# Interface mutations in a nanobody against a *Streptomyces* Allergen V5/Tpx-1 family protein

The target is an Allergen V5/Tpx-1 family protein from *Streptomyces*, and the binder is a nanobody; both are numbered sequentially along the chains shown.

Target sequence: MVEASAAPAAPQAAGALPAAQAKVLELVNQARAAAGCPALTANEKLTKAAQDHSADMAAHRNMSHTGSDGSDAGQRITRAGYQWRTYGENVAYGYSTPEQVMEGWMNSPGHKRNILDCSYKEIGIGLAQPGQYWTQDFGATR

Starting nanobody: QVQLVETGGGLVQPGGSLRLSCTASGFTSRFPFMTWYRQAPGKQRELVAVIFYDGDFINYTDSVRGRFTISRDNTKNMVYLQMNSLKPEDTAVYYCNVLFYNSWGQGTQVTVSS

The two are predicted to dock like this:
């Protein structure tokens, strides 16, 4: 595992995602703009849920929407404190770059439907090693 | 390295038609979607039309809906924009793009003038 550089916190972004997750957000919003959906904003609670799930999948080498404790995405998002009205989740593993994982998701109809669902307002993005385990948690609050 | 070449622009009178073509190369697999953008003088580049690889989603900006038609030939990695009922406000440089690749061609100029 390679540590991030000495400046992993983007100097200008409050609550900033790490560089790879920030790039995924940018690409998500490019796809959403093309589809006519409003842009998503990063949410700290969704990001905690997504990051914890990526870490769980990496630790168990198991890509699934079901956590090792039997939790589903909604339970994980609720535990992180997000008061969802609606939610969605995409997972993947083994993609080395933000562009590659986004290409994979957008070529999968179910994952694409989550990314292009105009009802979502916020997103959390996780990435964990080893194995490049990615999670997107989408939401809109009550 | 993605390479994009736009052709088919020109000078046309209001109410006329043009067909733009985009050849995309440097790809190793299929792409999720291809788009047309345009940039008028002094304005930001704006989305015009989008088509997904399987053709299951097509969208247009409101100002061109009903007048422009996007299509693609996946066997040739080509995308087309048929522009009918052209108006002076359609005057712009038109670019095609493959999303997630920040690579742009020279574009093709469309000028609609009486």
């Amino acid at each position: 595992m390679v540590e991030a550089s000495a400046a992993p916190a983007a100097p200008q972004a409050a609550g900033a995602l790490p560089a790879a997750q920030a790039k995924v957000l940018e690409l998500v919003n490019q796809a959403r703009a093309a589809a006519g959906c409003p842009a998503l904003t990063a949410n700290e609670k969704l990001t905690k849920a997504a990051q914890d799930h990526s870490a769980d999948m990496a630790a168990h080498r198991n890509m699934s929407h079901t956590g090792s404790d039997g939790s589903d995405a909604g339970q994980r998002i609720t535990r992180a404190g997000y008061q969802w009205r609606t939610y969605g989740e995409n997972v993947a593993y083994g993609y080395s770059t933000p562009e590659q994982v986004m290409e994979g998701w957008m070529n999968s109809p179910g994952h694409k439907r989550n990314i292009l669902d105009c009802s979502y307002k916020e997103i959390g993005i996780g990435l964990a090693q080893p194995g490049q385990y990615w999670t997107q948690d989408f939401g809109a609050t009550r | 390295q993605v390479q994009l070449v736009e052709t088919g622009g020109g000078l046309v009178q209001p109410g006329g038609s043009l067909r733009l073509s985009c050849t995309a190369s440097g790809f190793t697999s299929r792409f999720p979607f291809m788009t047309w953008y345009r940039q008028a003088p002094g304005k930001q580049r704006e989305l015009v039309a989008v088509i997904f690889y399987d053709g299951d989603f097509i969208n247009y900006t409101d100002s061109v809906r009903g007048r422009f038609t996007i299509s693609r030939d996946n066997t040739k990695n080509m995308v087309y924009l048929q522009m009918n009922s052209l108006k002076p406000e359609d005057t712009a440089v038109y670019y095609c793009n493959v999303l997630f690749y920040n690579s742009w061609g020279q574009g093709t100029q469309v000028t609609v003038s009486s």

All structures here are modelled, and each effect on binding is a computed judgement, drawn from how a structure prediction model rates the interface, not a measurement.

## F57->I

The first mutant carries F57->I in CDR2 and is predicted to stabilize the complex. In the starting design, F57 rests against A35 of the target. I57 gives up that contact and only grazes target L116, while the side chain of the binder's N59 gains a hydrogen bond to the backbone of target A34. A smaller nonpolar residue may suit this site, with the new N59 bond compensating for the lost aromatic contact. I57 is carried forward in the new parent.

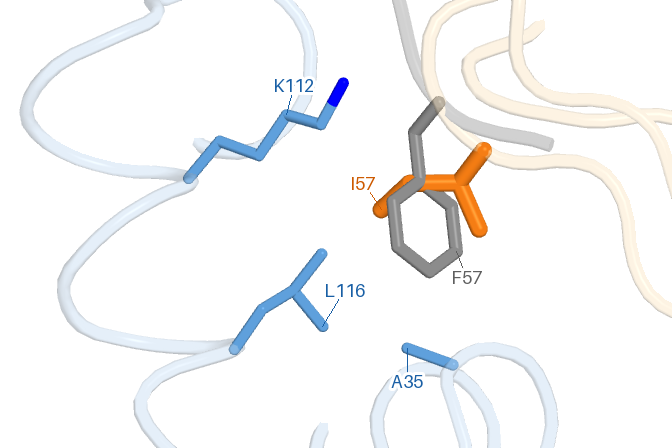
Close-up of F57->I with target residues A35, K112 and L116; the old side chain is gray, the new one orange and the target blue. These views use one predicted model apiece and draw its polar contacts as dashes; the text counts only contacts that most of the models share.

## F100->M

In CDR3, the mutation F100->M is predicted to destabilize the complex. The parent's F100 lies against L27, M102, E103 and M106 of the target, a largely hydrophobic surface. M100 is not placed with confidence, so no replacement contacts can be read. Methionine is also nonpolar, which suggests that hydrophobicity alone does not make up for the missing aromatic ring in this parent. The parent keeps F100.

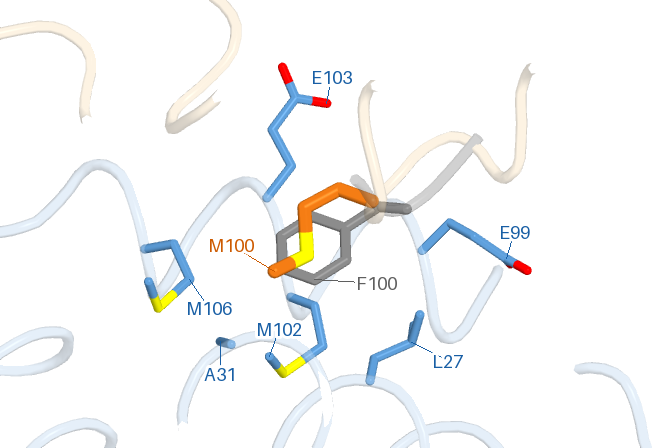
Close-up of F100->M with target residues L27, A31, E99, M102, E103 and M106.

## R30->G and F100->I

This mutant combines R30->G in CDR1 with F100->I in CDR3, and the pair is predicted to destabilize the complex strongly. In the parent, the backbone of R30 hydrogen-bonds to target N107, and F100 covers L27, M102, E103 and M106. Neither new residue has a reliable modelled position. The pair removes a long charged side chain and an aromatic ring together, so the loss cannot be assigned to either mutation. Both are dropped.

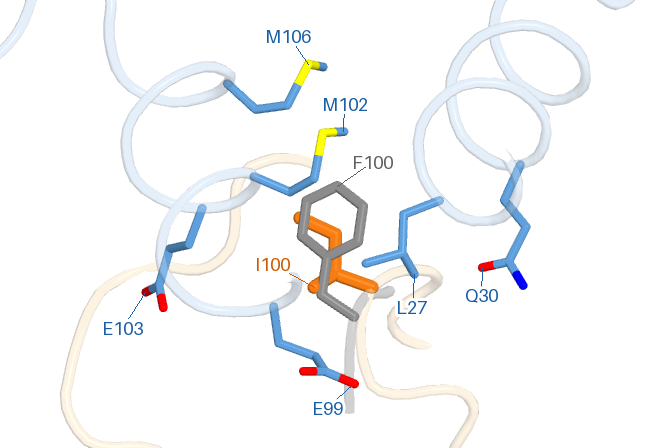
Close-up of F100->I with target residues L27, Q30, E99, M102, E103 and M106.

## F31->Y and P32->Y

Two neighbouring CDR1 mutations, F31->Y and P32->Y, are together predicted to destabilize the complex. The parent's F31 has only a light contact with target E103, whereas P32 sits against both E103 and M106. The model leaves the two tyrosines without a dependable placement. Tyrosine is much bulkier than proline, and crowding at position 32 is a plausible cause, but the mutant does not separate the two changes. The parent is unchanged.

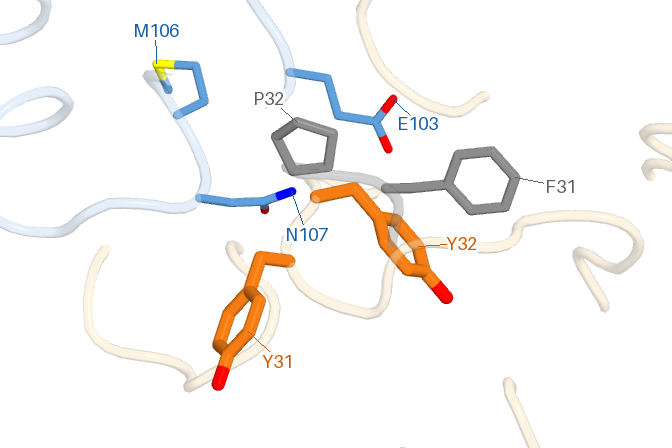
Close-up of P32->Y and F31->Y with target residues E103, M106 and N107.

## F33->L

Also in CDR1, F33->L is predicted to leave the stability of the complex essentially unchanged. F33 nestles against target residues A31 and A34; L33 loses the A31 contact and keeps only a faint one with A34. The thinner contact would suggest some cost, yet none is predicted. Perhaps it matters more here that the side chain stays nonpolar than that it stays aromatic. With no gain to carry forward, F33 is retained.

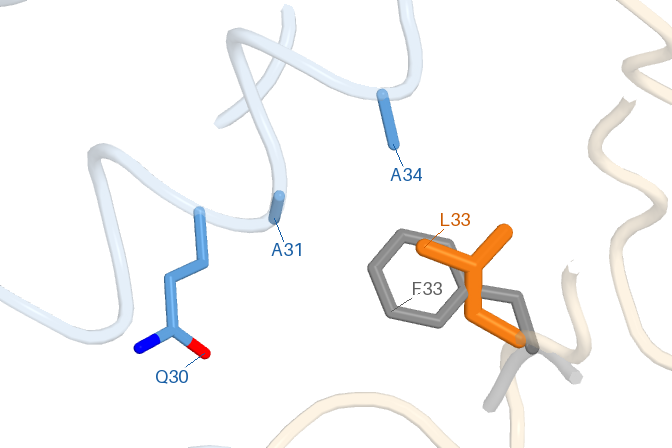
Close-up of F33->L with target residues Q30, A31 and A34.

## F100->R

Replacing the CDR3 phenylalanine with a charged residue, F100->R, is predicted to destabilize the complex. F100 covers L27, M102, E103 and M106 of the target, and R100 has no trustworthy position in their place. Although E103 is acidic and could in principle attract an arginine, any such benefit does not show in the prediction. A likely reason is that a positive charge fits poorly beside L27, M102 and M106. The parent still carries F100.

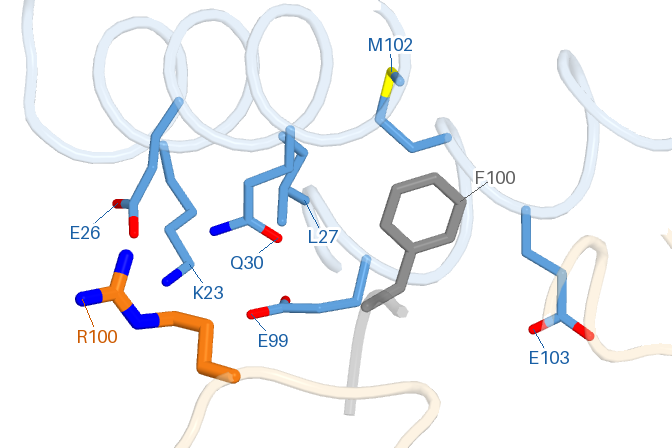
Close-up of F100->R, laid onto the earlier design's pose, with target residues K23, E26, L27, Q30, E99, M102 and E103.

## N59->L

The CDR2 mutation N59->L is predicted to destabilize the complex. In the parent, the side chain of N59 hydrogen-bonds to the backbone of target A34, the interaction that appeared alongside I57. Leucine's side chain cannot form a hydrogen bond, and L59 is not confidently positioned. Loss of this polar link is the simplest inference, even though the neighbouring target residues include alanines. N59 stays.

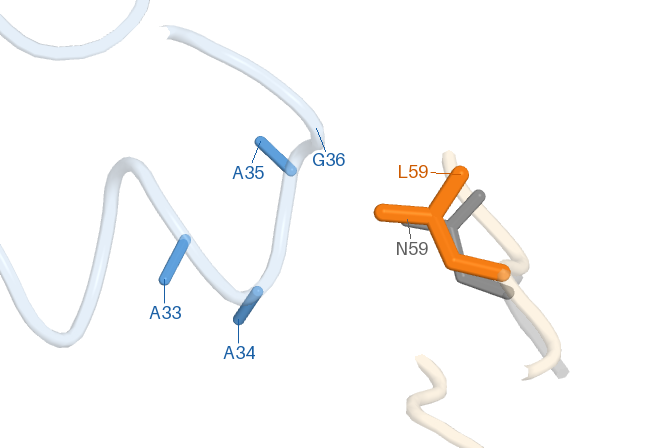
Close-up of N59->L with target residues A33, A34, A35 and G36.

## P32->A

The CDR1 mutation P32->A is predicted to stabilize the complex. P32 leans on target residues E103 and M106; A32 instead makes a hydrogen bond from its backbone to E103. Elsewhere in the binder, F27 comes to rest against target Q100, and Y101 gives up its hydrogen bond to E103 but gains a contact with E99. A small residue at position 32 may be easier to accommodate beside the target. A32 joins I57 in the new parent.

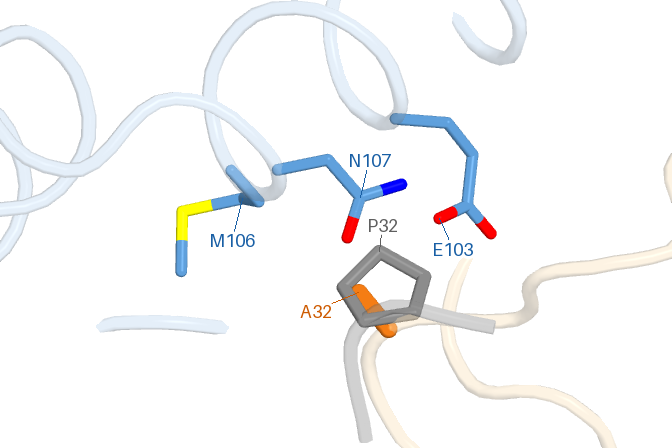
Close-up of P32->A with target residues E103, M106 and N107.

## F33->V and F100->I

This mutant pairs F33->V in CDR1 with F100->I in CDR3, and its predicted stability is about the same as the parent's. V33 loses contact with target A31 and keeps light ones with A34 and M106. I100 retains E99, M102, E103 and M106 but no longer reaches L27 or A31. Around them, the binder's A32 now meets M106 and F52 meets A34 and L116, while F27 loses Q100. These gains may offset the losses, though the pair does not show what either mutation does alone. Neither is kept.

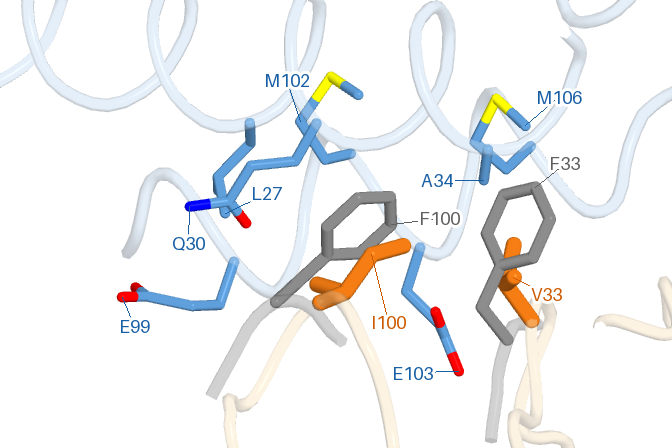
Close-up of F100->I and F33->V with target residues L27, Q30, A34, E99, M102, E103 and M106.

## F33->Y

A single added hydroxyl, F33->Y in CDR1, is predicted to destabilize the complex strongly. The parent's F33 is surrounded by nonpolar target side chains, those of A31, A34 and M106, and Y33 cannot be placed among them with confidence. Since tyrosine keeps the aromatic ring, the polar hydroxyl is the probable problem. The parent remains as it was, with F33.

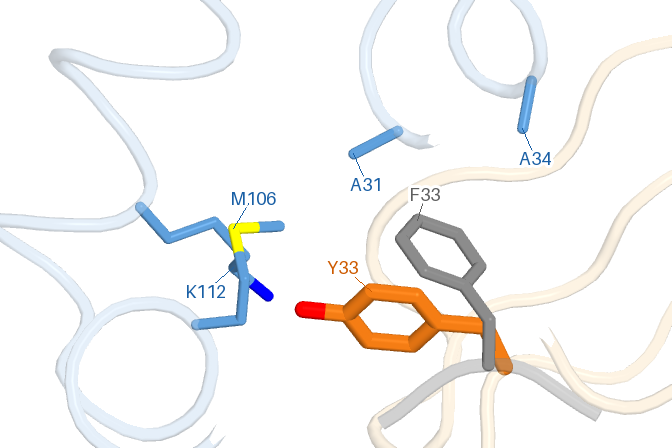
Close-up of F33->Y with target residues A31, A34, M106 and K112.

## Y101->D

In CDR3, Y101->D is predicted to destabilize the complex strongly. Y101 lies against E99 and E103, both acidic residues of the target. D101 brings a third negative charge to this site, and its modelled position is unreliable. Repulsion between like charges, together with the loss of the large aromatic side chain, probably accounts for the penalty. Y101 is retained.

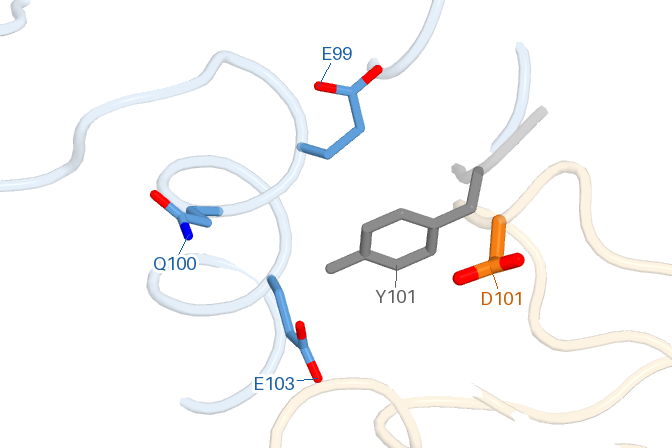
Close-up of Y101->D with target residues E99, Q100 and E103.

## N59->Q

A conservative CDR2 change, N59->Q, is predicted to destabilize the complex. The parent's N59 side chain hydrogen-bonds to the backbone of target A34; Q59 loses that bond and only skims A34 and A35. Glutamine has the same amide group on a longer side chain, so length as well as polarity seems to matter at this position. The parent goes forward with N59.

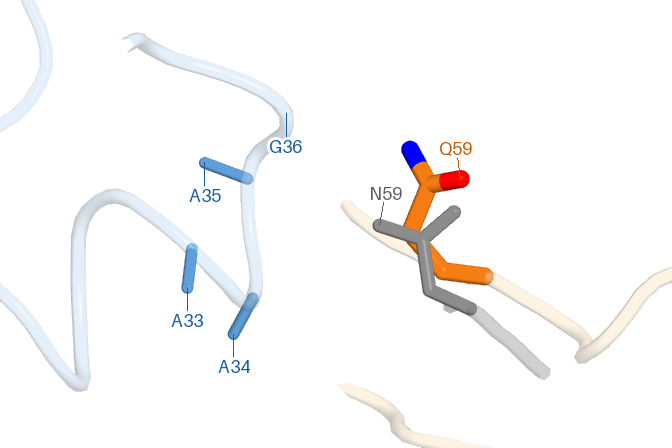
Close-up of N59->Q with target residues A33, A34, A35 and G36.

## F100->N

The CDR3 mutation F100->N is predicted to destabilize the complex strongly. F100 now spans L27, A31, E99, M102, E103 and M106 of the target, and the model finds no secure placement for N100. Asparagine is both smaller and polar, so it is likely to be a poor substitute against the nonpolar part of this surface. F100 remains in the parent.

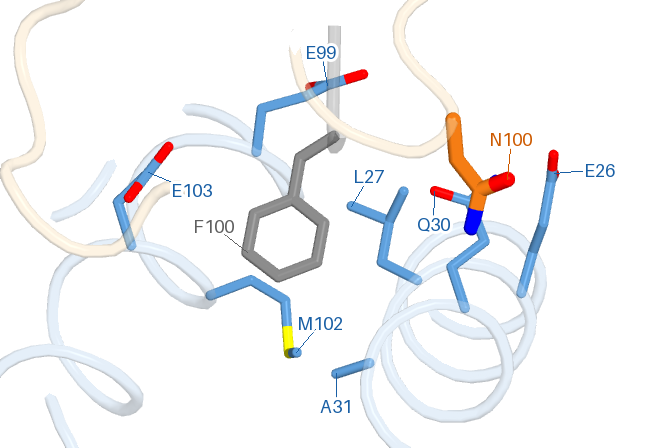
Close-up of F100->N, laid onto the earlier design's pose, with target residues L27, E26, Q30, A31, E99, M102 and E103.

## N102->D

At the next CDR3 position but one, N102->D is predicted to stabilize the complex. Neither N102 nor D102 has a steady contact with the target, so the contacts do not explain the improvement. The mutation adds a negative charge, but nothing in the modelled interface shows how that would help. D102 is carried forward with I57 and A32.

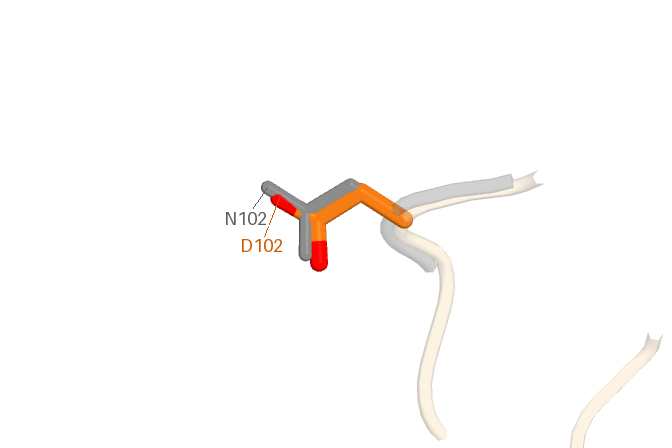
Close-up of N102->D, with no target residue close enough to be drawn.

## F31->M and F52->Y

This mutant joins F31->M in CDR1 to F52->Y in CDR2, and the pair is predicted to stabilize the complex strongly. M31 touches target E103 as lightly as F31 did. At position 52, phenylalanine sits against M106 and K112; the tyrosine side chain stays against K112 and forms a hydrogen bond to the backbone of M106. The binder's F27 loses its contact with Q100. The new bond makes Y52 a plausible main contributor, but the mutations were not tested apart. Both enter the new parent.

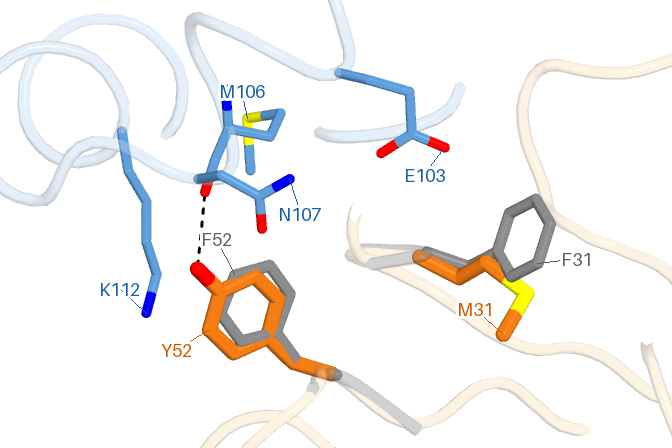
Close-up of F52->Y and F31->M with target residues E103, M106, N107 and K112.

## R30->A

The CDR1 mutation R30->A is predicted to destabilize the complex. R30 holds target N107 through a backbone hydrogen bond, a further hydrogen bond and side-chain packing. A30 keeps only the backbone bond. The long polar side chain therefore appears to add something that the backbone alone does not supply. R30 is kept.

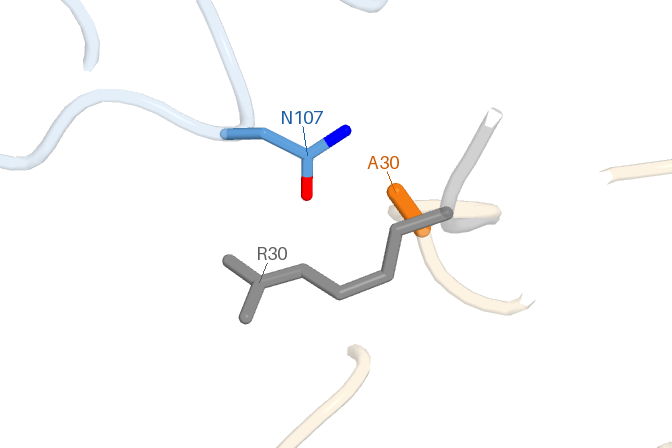
Close-up of R30->A with target residue N107.

## The final design

The overall best is the mutant that introduced M31 and Y52. It also carries I57, A32 and D102, and its complex is predicted to be far more stable than that of the starting design.

Final nanobody: QVQLVETGGGLVQPGGSLRLSCTASGFTSRMAFMTWYRQAPGKQRELVAVIYYDGDIINYTDSVRGRFTISRDNTKNMVYLQMNSLKPEDTAVYYCNVLFYDSWGQGTQVTVSS

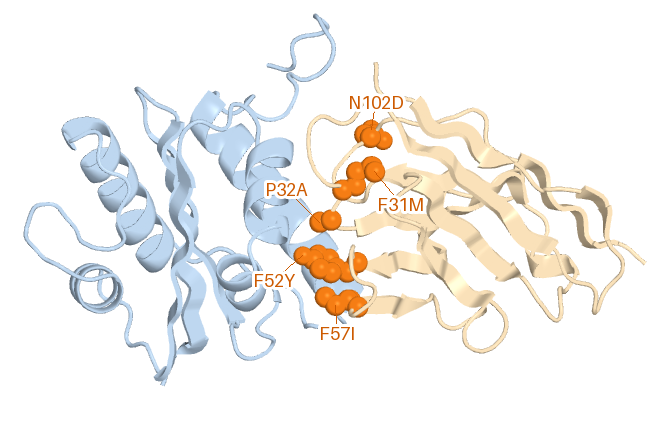
The whole final complex, with the target in pale blue, the binder in pale orange and the side chains that differ from the start as orange spheres.

## What this target wants from a binder

The predictions favor a nonpolar centre bordered by specific polar contacts. Binder position 100 faces L27, A31, M102 and M106 of the target, along with E103, and phenylalanine is the safest choice there. Methionine, arginine and asparagine all weaken the predicted complex. Isoleucine is less clear: it was tried only in pairs, one strongly unfavorable and one neutral. Position 33, beside A31, A34 and M106, should stay nonpolar; leucine is tolerated, valine is neutral when paired with I100, and tyrosine is best avoided.

Around this centre, the predictions favor N59 for its bond to the backbone of A34, since neither leucine nor glutamine replaces it. They favor the full R30 side chain at N107, small A32 near E103 and M106, and I57 near A35. Y52 is promising for its bond to the backbone of M106, although its benefit was seen only together with M31. Y101 suits the acidic pair E99 and E103, where an added negative charge should be avoided.

In the final model, V50 also contacts A34, L99 contacts Q30, and D56 forms a salt bridge with K112. These three positions were never varied, so keeping them is a reasonable precaution, not a tested lesson. D102 is favored too, but for reasons the contacts do not reveal.